Reshaping an antibody Fv against a bacterial AAA domain-containing protein

The surface covered by this antibody Fv ran across helices, neighboring strands and loops of a bacterial AAA domain-containing protein, mixing exposed hydrophobic side chains with charged ones. Every structure and every verdict on binding here came from computation, not experiment.

The target sequence was: MNDTAAPSAEPLRDLPTGRFSGRDAFQQLVRDAIATAARDGWQEIFVSDAHFHDWPLGERAVVEALQDWARSGRRFTMLACSYDDVIRRHARFVRWRSTWDHIITCRRSPAADPLDLPSALWSPRWVLHRLDPERCVGVTGSEADRRVLLRETLNEWVRSKSAPGFPSTTLGL

The starting design was: VH: QVQLQESGPGLVKPSQTLSLTCSFSGFSLTNPSVQLGWIRQPSGKGLEWLAHIKADDDEYYNPSLKSRLTISKDTSKNQVSLKITSVTAADTAVYFCARYNIFSPNKTSWGQGTLVTVSS VL: DIQMTQSTSSLSASVGDRVTITCRASQSTTFYFNWYQQKPGKAVKLLIYWEGSQRSGVPSRFSGSGSGTDYTLTISSLQQEDFATYFCQQLNSYPWTFGQGTKLEIK

A model of the two together, with the target as the first chain:
Amino acid sequence: MNDTAAPSAEPLRDLPTGRFSGRDAFQQLVRDAIATAARDGWQEIFVSDAHFHDWPLGERAVVEALQDWARSGRRFTMLACSYDDVIRRHARFVRWRSTWDHIITCRRSPAADPLDLPSALWSPRWVLHRLDPERCVGVTGSEADRRVLLRETLNEWVRSKSAPGFPSTTLGL
Amino acid sequence: QVQLQESGPGLVKPSQTLSLTCSFSGFSLTNPSVQLGWIRQPSGKGLEWLAHIKADDDEYYNPSLKSRLTISKDTSKNQVSLKITSVTAADTAVYFCARYNIFSPNKTSWGQGTLVTVSS
Amino acid sequence: DIQMTQSTSSLSASVGDRVTITCRASQSTTFYFNWYQQKPGKAVKLLIYWEGSQRSGVPSRFSGSGSGTDYTLTISSLQQEDFATYFCQQLNSYPWTFGQGTKLEIK
Repeated sequence: MNDTAAPSAEPLRDLPTGRFSGRDAFQQLVRDAIATAARDGWQEIFVSDAHFHDWPLGERAVVEALQDWARSGRRFTMLACSYDDVIRRHARFVRWRSTWDHIITCRRSPAADPLDLPSALWSPRWVLHRLDPERCVGVTGSEADRRVLLRETLNEWVRSKSAPGFPSTTLGL
Repeated sequence: QVQLQESGPGLVKPSQTLSLTCSFSGFSLTNPSVQLGWIRQPSGKGLEWLAHIKADDDEYYNPSLKSRLTISKDTSKNQVSLKITSVTAADTAVYFCARYNIFSPNKTSWGQGTLVTVSS
Repeated sequence: DIQMTQSTSSLSASVGDRVTITCRASQSTTFYFNWYQQKPGKAVKLLIYWEGSQRSGVPSRFSGSGSGTDYTLTISSLQQEDFATYFCQQLNSYPWTFGQGTKLEIK
């Protein structure tokens, strides 16, 4: 039977505070953050990374969570040095993005040293900050001063060091 | 590669203004993740953070010294300067320039330091 | 202001020893905590950031642990080049503050 199994109803847990290490842990935190954003109706998501190549943005479950989130979310901002890996690796995300381009802003900072661009997921409620992307070591949490510091730095990157990232459709390129 | 070089007067008389310059290469102060500033160490003593400056021109000062400190940058010359007014013997120290990147701590770097002596 | 206290100002040890240096913060510092090595006439060198992450290129014998208010730097097998002064630093709030330092001396 197949009553195709209903999606697992495991309740989402509160997002953690603390140090994480490893790519699997990082990816799972990103999955959990996006699922929590959809569940709790976060108004805004800001993601930043040099390339996003190791983010789970192309996974079906993640894009479905983004779709659920977008019904009540108001702004999604993305900042990268290059979008080549997003386009190449995250096809489901790229297609999803075109549906919601009125709330999505993609910024590009091609002259930035990739090691200087923050690798992070920011929201008004919780942040993830990857301090060393190669080792996937970082921290998560909800402390107000940390959320403000990260957002102010990301805003300055967008204001002073970025340009439009890529069109809402790849066919128009 | 990152390089930081402090320069200063070596000797300053009490009540004068101490001026220090950090010349750097291998990074830019227009980078929003970079913070560049000054730390000092009196002989045989601990380290004391003095000030730093960011790309958006935000300036941060140690409150215990704020009335006497001025930090400034010259992005075109790749320099950051510190002035300390009304110096006394308590300002005798090795002065370090340090680059911090709080979002990528592996990129933290310090200069070699320059000794400043306040003496008559 | 967050005060950083290194209760031991000096330690004597021999090459090959396991050495532990401690630092206590007057308030929780959560994540923003560094360990530094200072040798006479040399630039200050970052060893450990964020409580326990090792800086690239630092020998594996250096490790950090702790959270909140109590932090430890461990050198698992002391080498001749490790005789130096070690400082902790919090960057959680301004002003950024350092511990007084622990000098590691040859026994």

Numbering ran sequentially along each chain, not by an antibody scheme. HC and LC mark the binder's heavy and light chains, and unmarked residues are the target's. Each candidate was made from and compared with the reference, the best design so far.

The first candidate, HC N106S/K107A, changed two CDR-H3 residues: the asparagine had hydrogen-bonded to D132, and the lysine had formed salt bridges with D113 and D116. It was predicted to impair binding severely. Neither replacement held a contact, suggesting that these acidic residues needed longer polar partners.

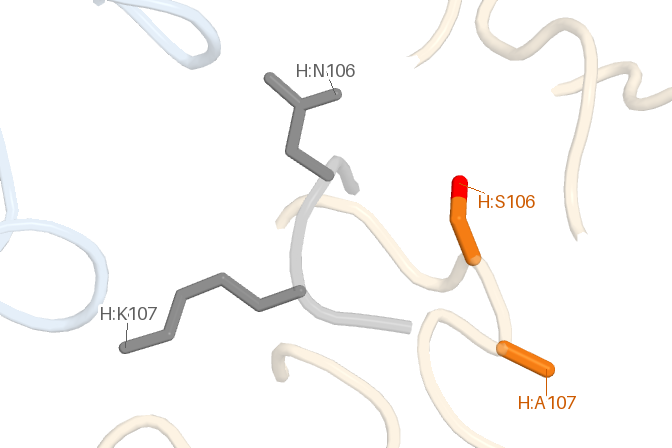
HC N106S/K107A is shown with old side chains gray and new ones orange; target residues, blue in other close-ups, are too distant to appear. Only one of the repeated predictions is pictured each time, with dashes for its possible hydrogen bonds; the description keeps to bonds found in a majority of the models.

HC F103Y with LC F31D altered two phenylalanines. The first had rested against P118, H129, L149, L150 and T153, the second against G18, V139 and R146. Predicted binding was greatly impaired. No reliable pose emerged, perhaps because added polarity suited these largely nonpolar patches poorly.

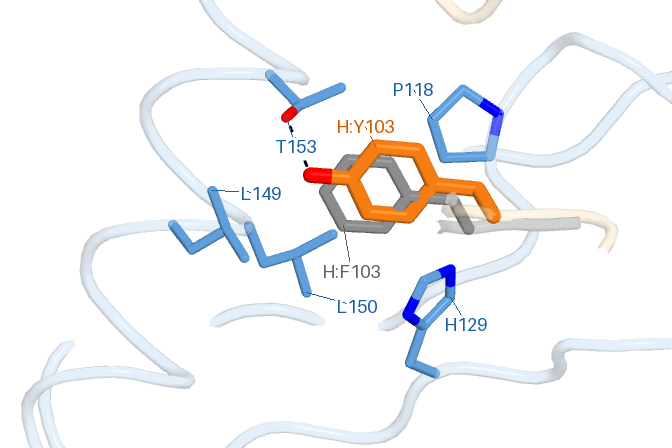
HC F103Y is shown with P118, H129, L149, L150 and T153.

Next came HC V34M with LC T30S/Q54L. The valine had lacked a steady contact, the threonine had grazed E143, and the glutamine's backbone had hydrogen-bonded to R135. This candidate was predicted to improve binding and became the reference. The pose shifted, LC S30 brushed R19, L131 and V139, and LC F31 gained R19. The other two new residues made no lasting contact, so the gain had no clear source.

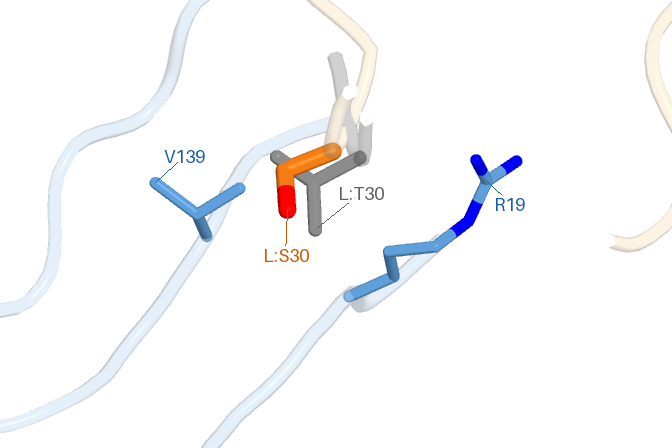
LC T30S appears beside R19 and V139.

LC F31I/Y32N replaced two CDR-L1 rings. The phenylalanine had covered R19, L131, V137 and G138, and the tyrosine L131, V139 and R146. The pair was predicted to impair binding. Isoleucine still met R19, L131 and V139, but asparagine disengaged, so reduced coverage of the strands was a plausible cause.

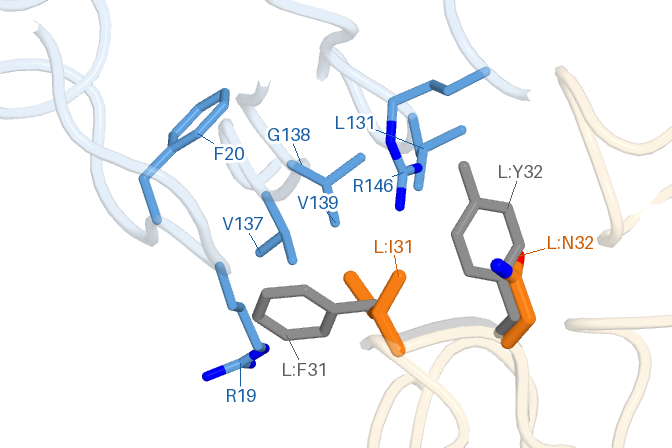
LC F31I/Y32N is shown with R19, L131, V137, G138, V139 and R146.

In HC S104F with LC F31E, the serine had leaned on L115 and the phenylalanine on the strands. The prediction was a large impairment of binding. In a shifted pose, HC F104 spread over L115 through P118 and P133, while LC E31 only skimmed R19. The added packing apparently could not offset losses elsewhere.

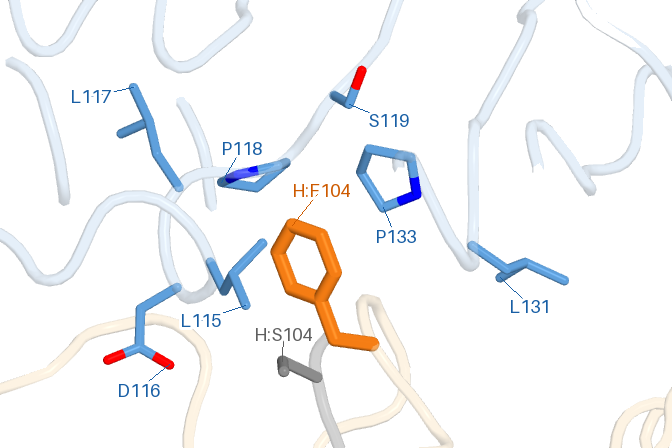
HC S104F appears with L115, D116, L117, P118 and P133.

HC S33Y with LC S53E exchanged two serines. The first had hydrogen-bonded to W157 and the D116 backbone, the second to D132 and R135. Together they were predicted to impair binding sharply, and the complex could not be placed with confidence. Tyrosine may have been too bulky, or glutamate repelled by D132.

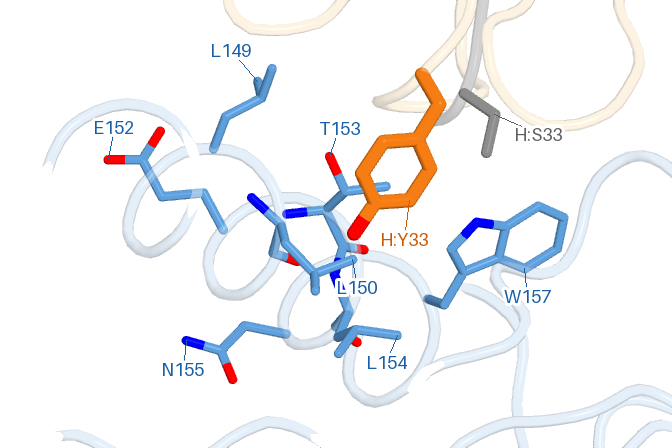
HC S33Y is overlaid on the reference pose near L149, T153 and W157.

Another candidate joined HC P32L to LC Y32A/E51S. The proline had contacted E156, W157 and K161, the tyrosine L131, V139 and R146, and the glutamate had paired with R19. Modelled binding was heavily impaired. The pose moved, and leucine kept the proline's partners and added S160, but both LC positions let go. Losing the ring and the salt bridge probably mattered.

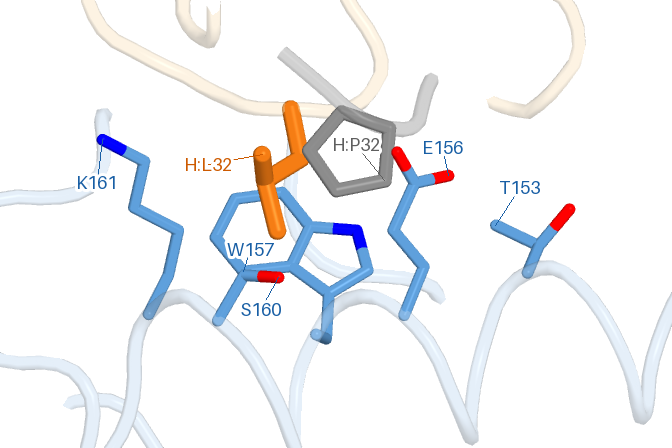
HC P32L is shown with E156, W157, S160 and K161.

HC Q35A/K107A with LC F31N replaced a glutamine without steady contacts, the lysine bridging D113 and D116, and the ring on the strands. These substitutions were predicted to impair binding greatly. No dependable pose remained, possibly because two separate attachment points changed at once.

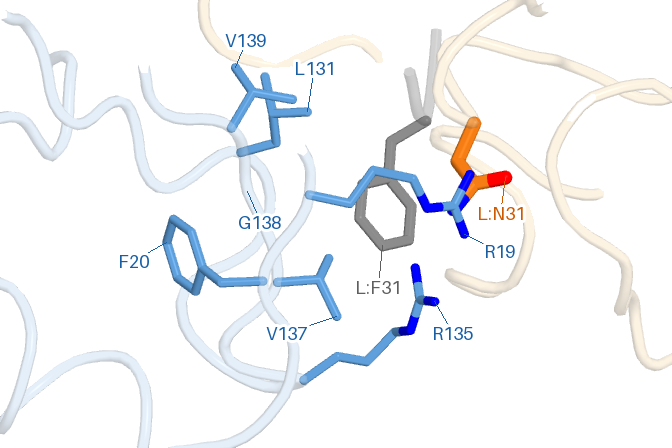
LC F31N is overlaid on the reference pose near R19, L131, V137 and G138.

HC P32H/F103H with LC W50E changed the proline against W157, the phenylalanine against P118 and L150, and a tryptophan that lay on L131 and D132 and hydrogen-bonded to the L131 backbone. A severe impairment of binding was predicted. The pose was uncertain, but making three packing residues more polar was a reasonable suspect.

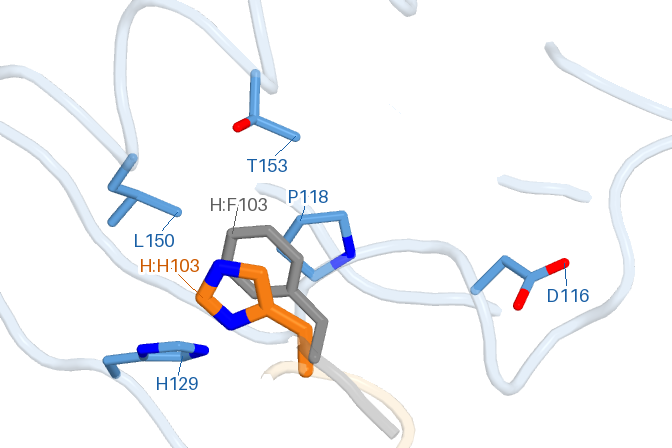
HC F103H is overlaid on the reference pose near P118, H129, L150 and T153.

HC I102L came with LC E51D/G52F. The isoleucine had touched L149, the glutamate had paired with R19, and the glycine had just reached R135. Predicted binding was essentially unchanged, and the reference stayed. Aspartate preserved the salt bridge while leucine and phenylalanine made only glancing contacts, suggesting that either acid could serve R19.

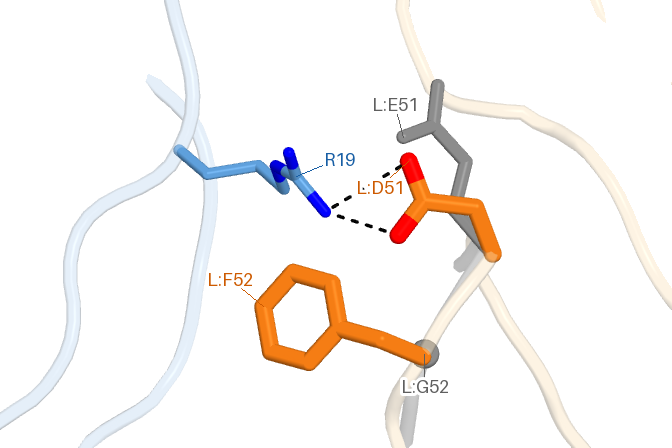
LC E51D/G52F appears beside R19.

In HC P105L with LC S30Y, the proline had no stable partner and the serine had brushed R19, L131 and V139. The combination was predicted to improve binding, and both substitutions were carried forward. Tyrosine settled on G18, R19 and V139, while leucine made no steady contact. Wider coverage of the strands was the likelier explanation, though neither substitution was tested alone.

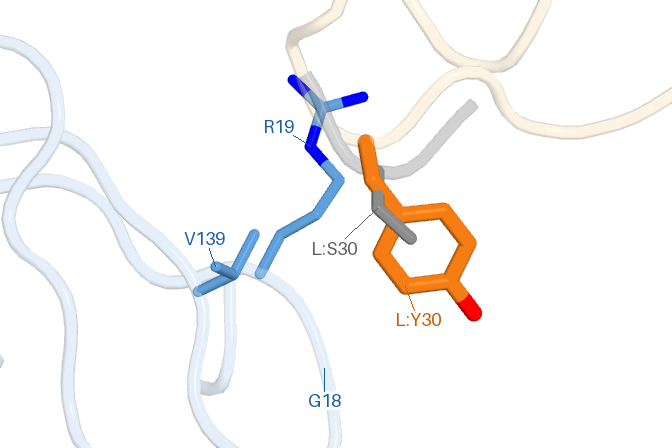
LC S30Y is shown with G18, R19 and V139.

HC F103L with LC G52F/S93V changed the ring amid P118, H129, L149, L150 and T153, the glycine near R135, and a serine with no regular partner. Binding was predicted to be impaired. Leucine lost P118 but kept the rest, and LC F52 lay against R135. The smaller leucine might have contributed, but its effect was not separated here.

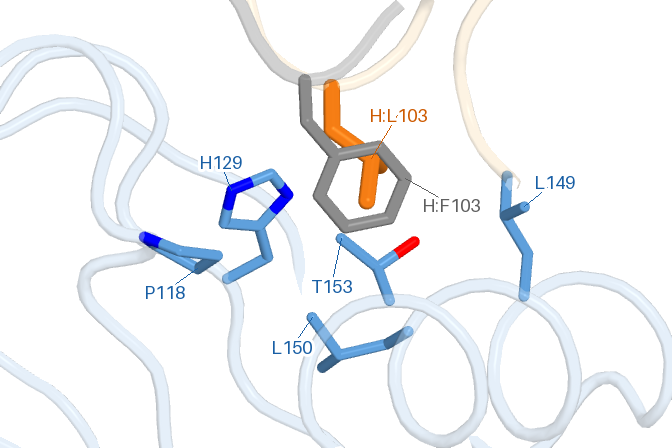
HC F103L appears among P118, H129, L149, L150 and T153.

LC G52F/S93V then replaced the same glycine and serine with HC F103 intact. This pair was also predicted to impair binding, so the leucine was not needed for a loss. LC F52 again met R135, and valine found no partner. Since LC G52F had appeared in a neutral candidate, the contacts left the cause unresolved.

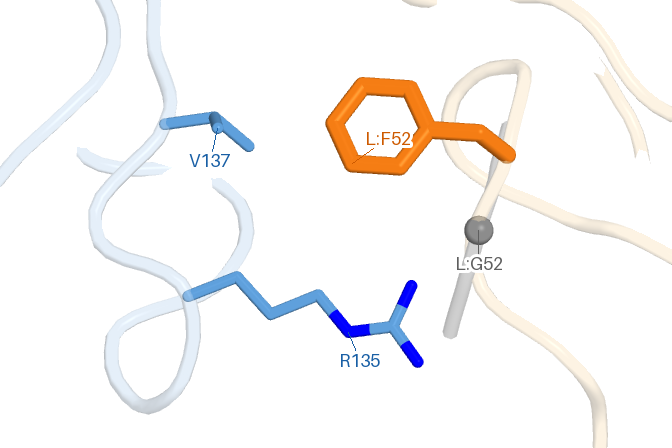
LC G52F is shown with R135 and V137.

HC D58G/K107A with LC F31G trimmed an aspartate without steady contacts, the lysine at D113 and D116, and the ring over R19 and L131. Computed binding was impaired by a wide margin. The pose shifted and none of the replacements engaged the target, which pointed to the missing salt bridges and packing.

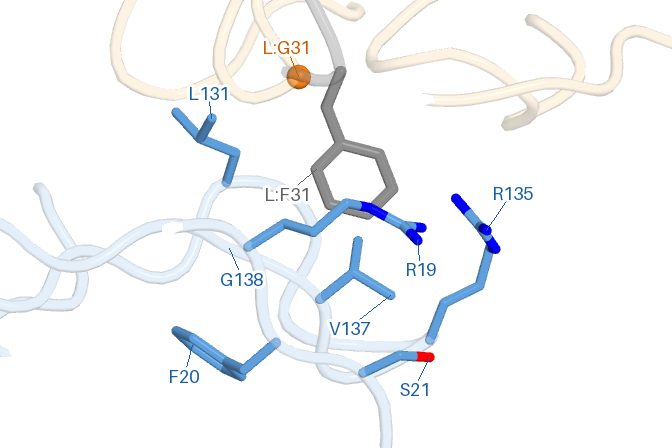
LC F31G appears with R19, L131, V137 and G138.

HC N31T/A55Y changed an asparagine that had lightly touched T153 and K161 and an alanine with no persistent contact. It was predicted to improve binding and became the reference. Threonine rested on W157 and tyrosine on E156, while HC T30 regained a hydrogen bond to K161 and HC P32 returned to W157 and K161. Together, the substitutions seemed to seat the HC better on this helix.

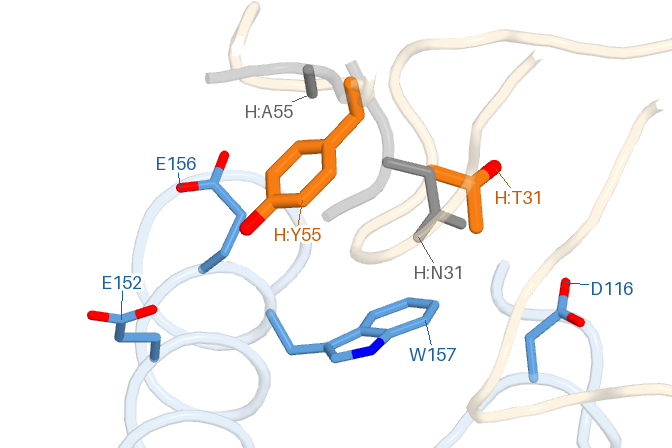
HC N31T/A55Y is shown with D116, E152, E156 and W157.

HC I102L with LC F31N replaced an isoleucine by then lacking steady contact and the ring on R19, L131, V137 and G138. It was predicted to impair binding strongly. Asparagine hydrogen-bonded to R19 and kept L131, but lost V137 and G138, while leucine grazed H129 and L149. Because HC I102L had been part of a neutral candidate, the lost ring was the likelier cause.

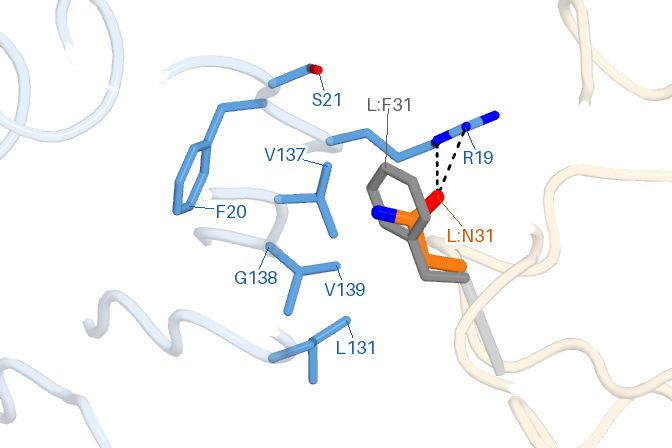
LC F31N appears with R19, L131, V137 and G138.

The best design thus carried HC N31T/V34M/A55Y/P105L and LC T30Y/Q54L. Its interface was confidently modelled, and its predicted binding was greatly improved over the start.

Its sequence was: VH: QVQLQESGPGLVKPSQTLSLTCSFSGFSLTTPSMQLGWIRQPSGKGLEWLAHIKYDDDEYYNPSLKSRLTISKDTSKNQVSLKITSVTAADTAVYFCARYNIFSLNKTSWGQGTLVTVSS VL: DIQMTQSTSSLSASVGDRVTITCRASQSTYFYFNWYQQKPGKAVKLLIYWEGSLRSGVPSRFSGSGSGTDYTLTISSLQQEDFATYFCQQLNSYPWTFGQGTKLEIK

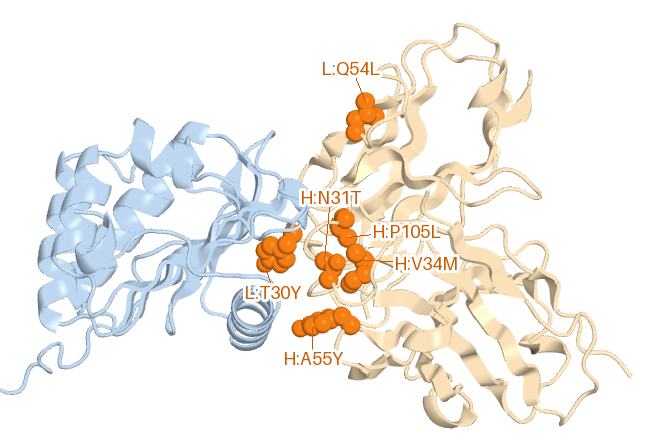
The final complex is shown with the target pale blue, the binder pale orange and side chains differing from the start as orange spheres.

Overall, the predictions favored aromatic cover on the strands around R19, L131 and V139, from LC Y30, LC F31, LC Y32 and LC W50, with nonpolar HC F103 beside P118 and L150. They favored matched charges, with HC K107 facing D113 and D116 and an acid at LC position 51 facing R19. The best design also kept small hydrogen-bonding serines at HC 104 and LC 53, and set HC T31, HC P32 and HC Y55 against E156 and W157. Since substitutions came in groups, these assignments remained inferences. What the predictions most consistently disfavored were combinations that replaced LC F31, removed the charge of HC K107 or made HC F103 more polar.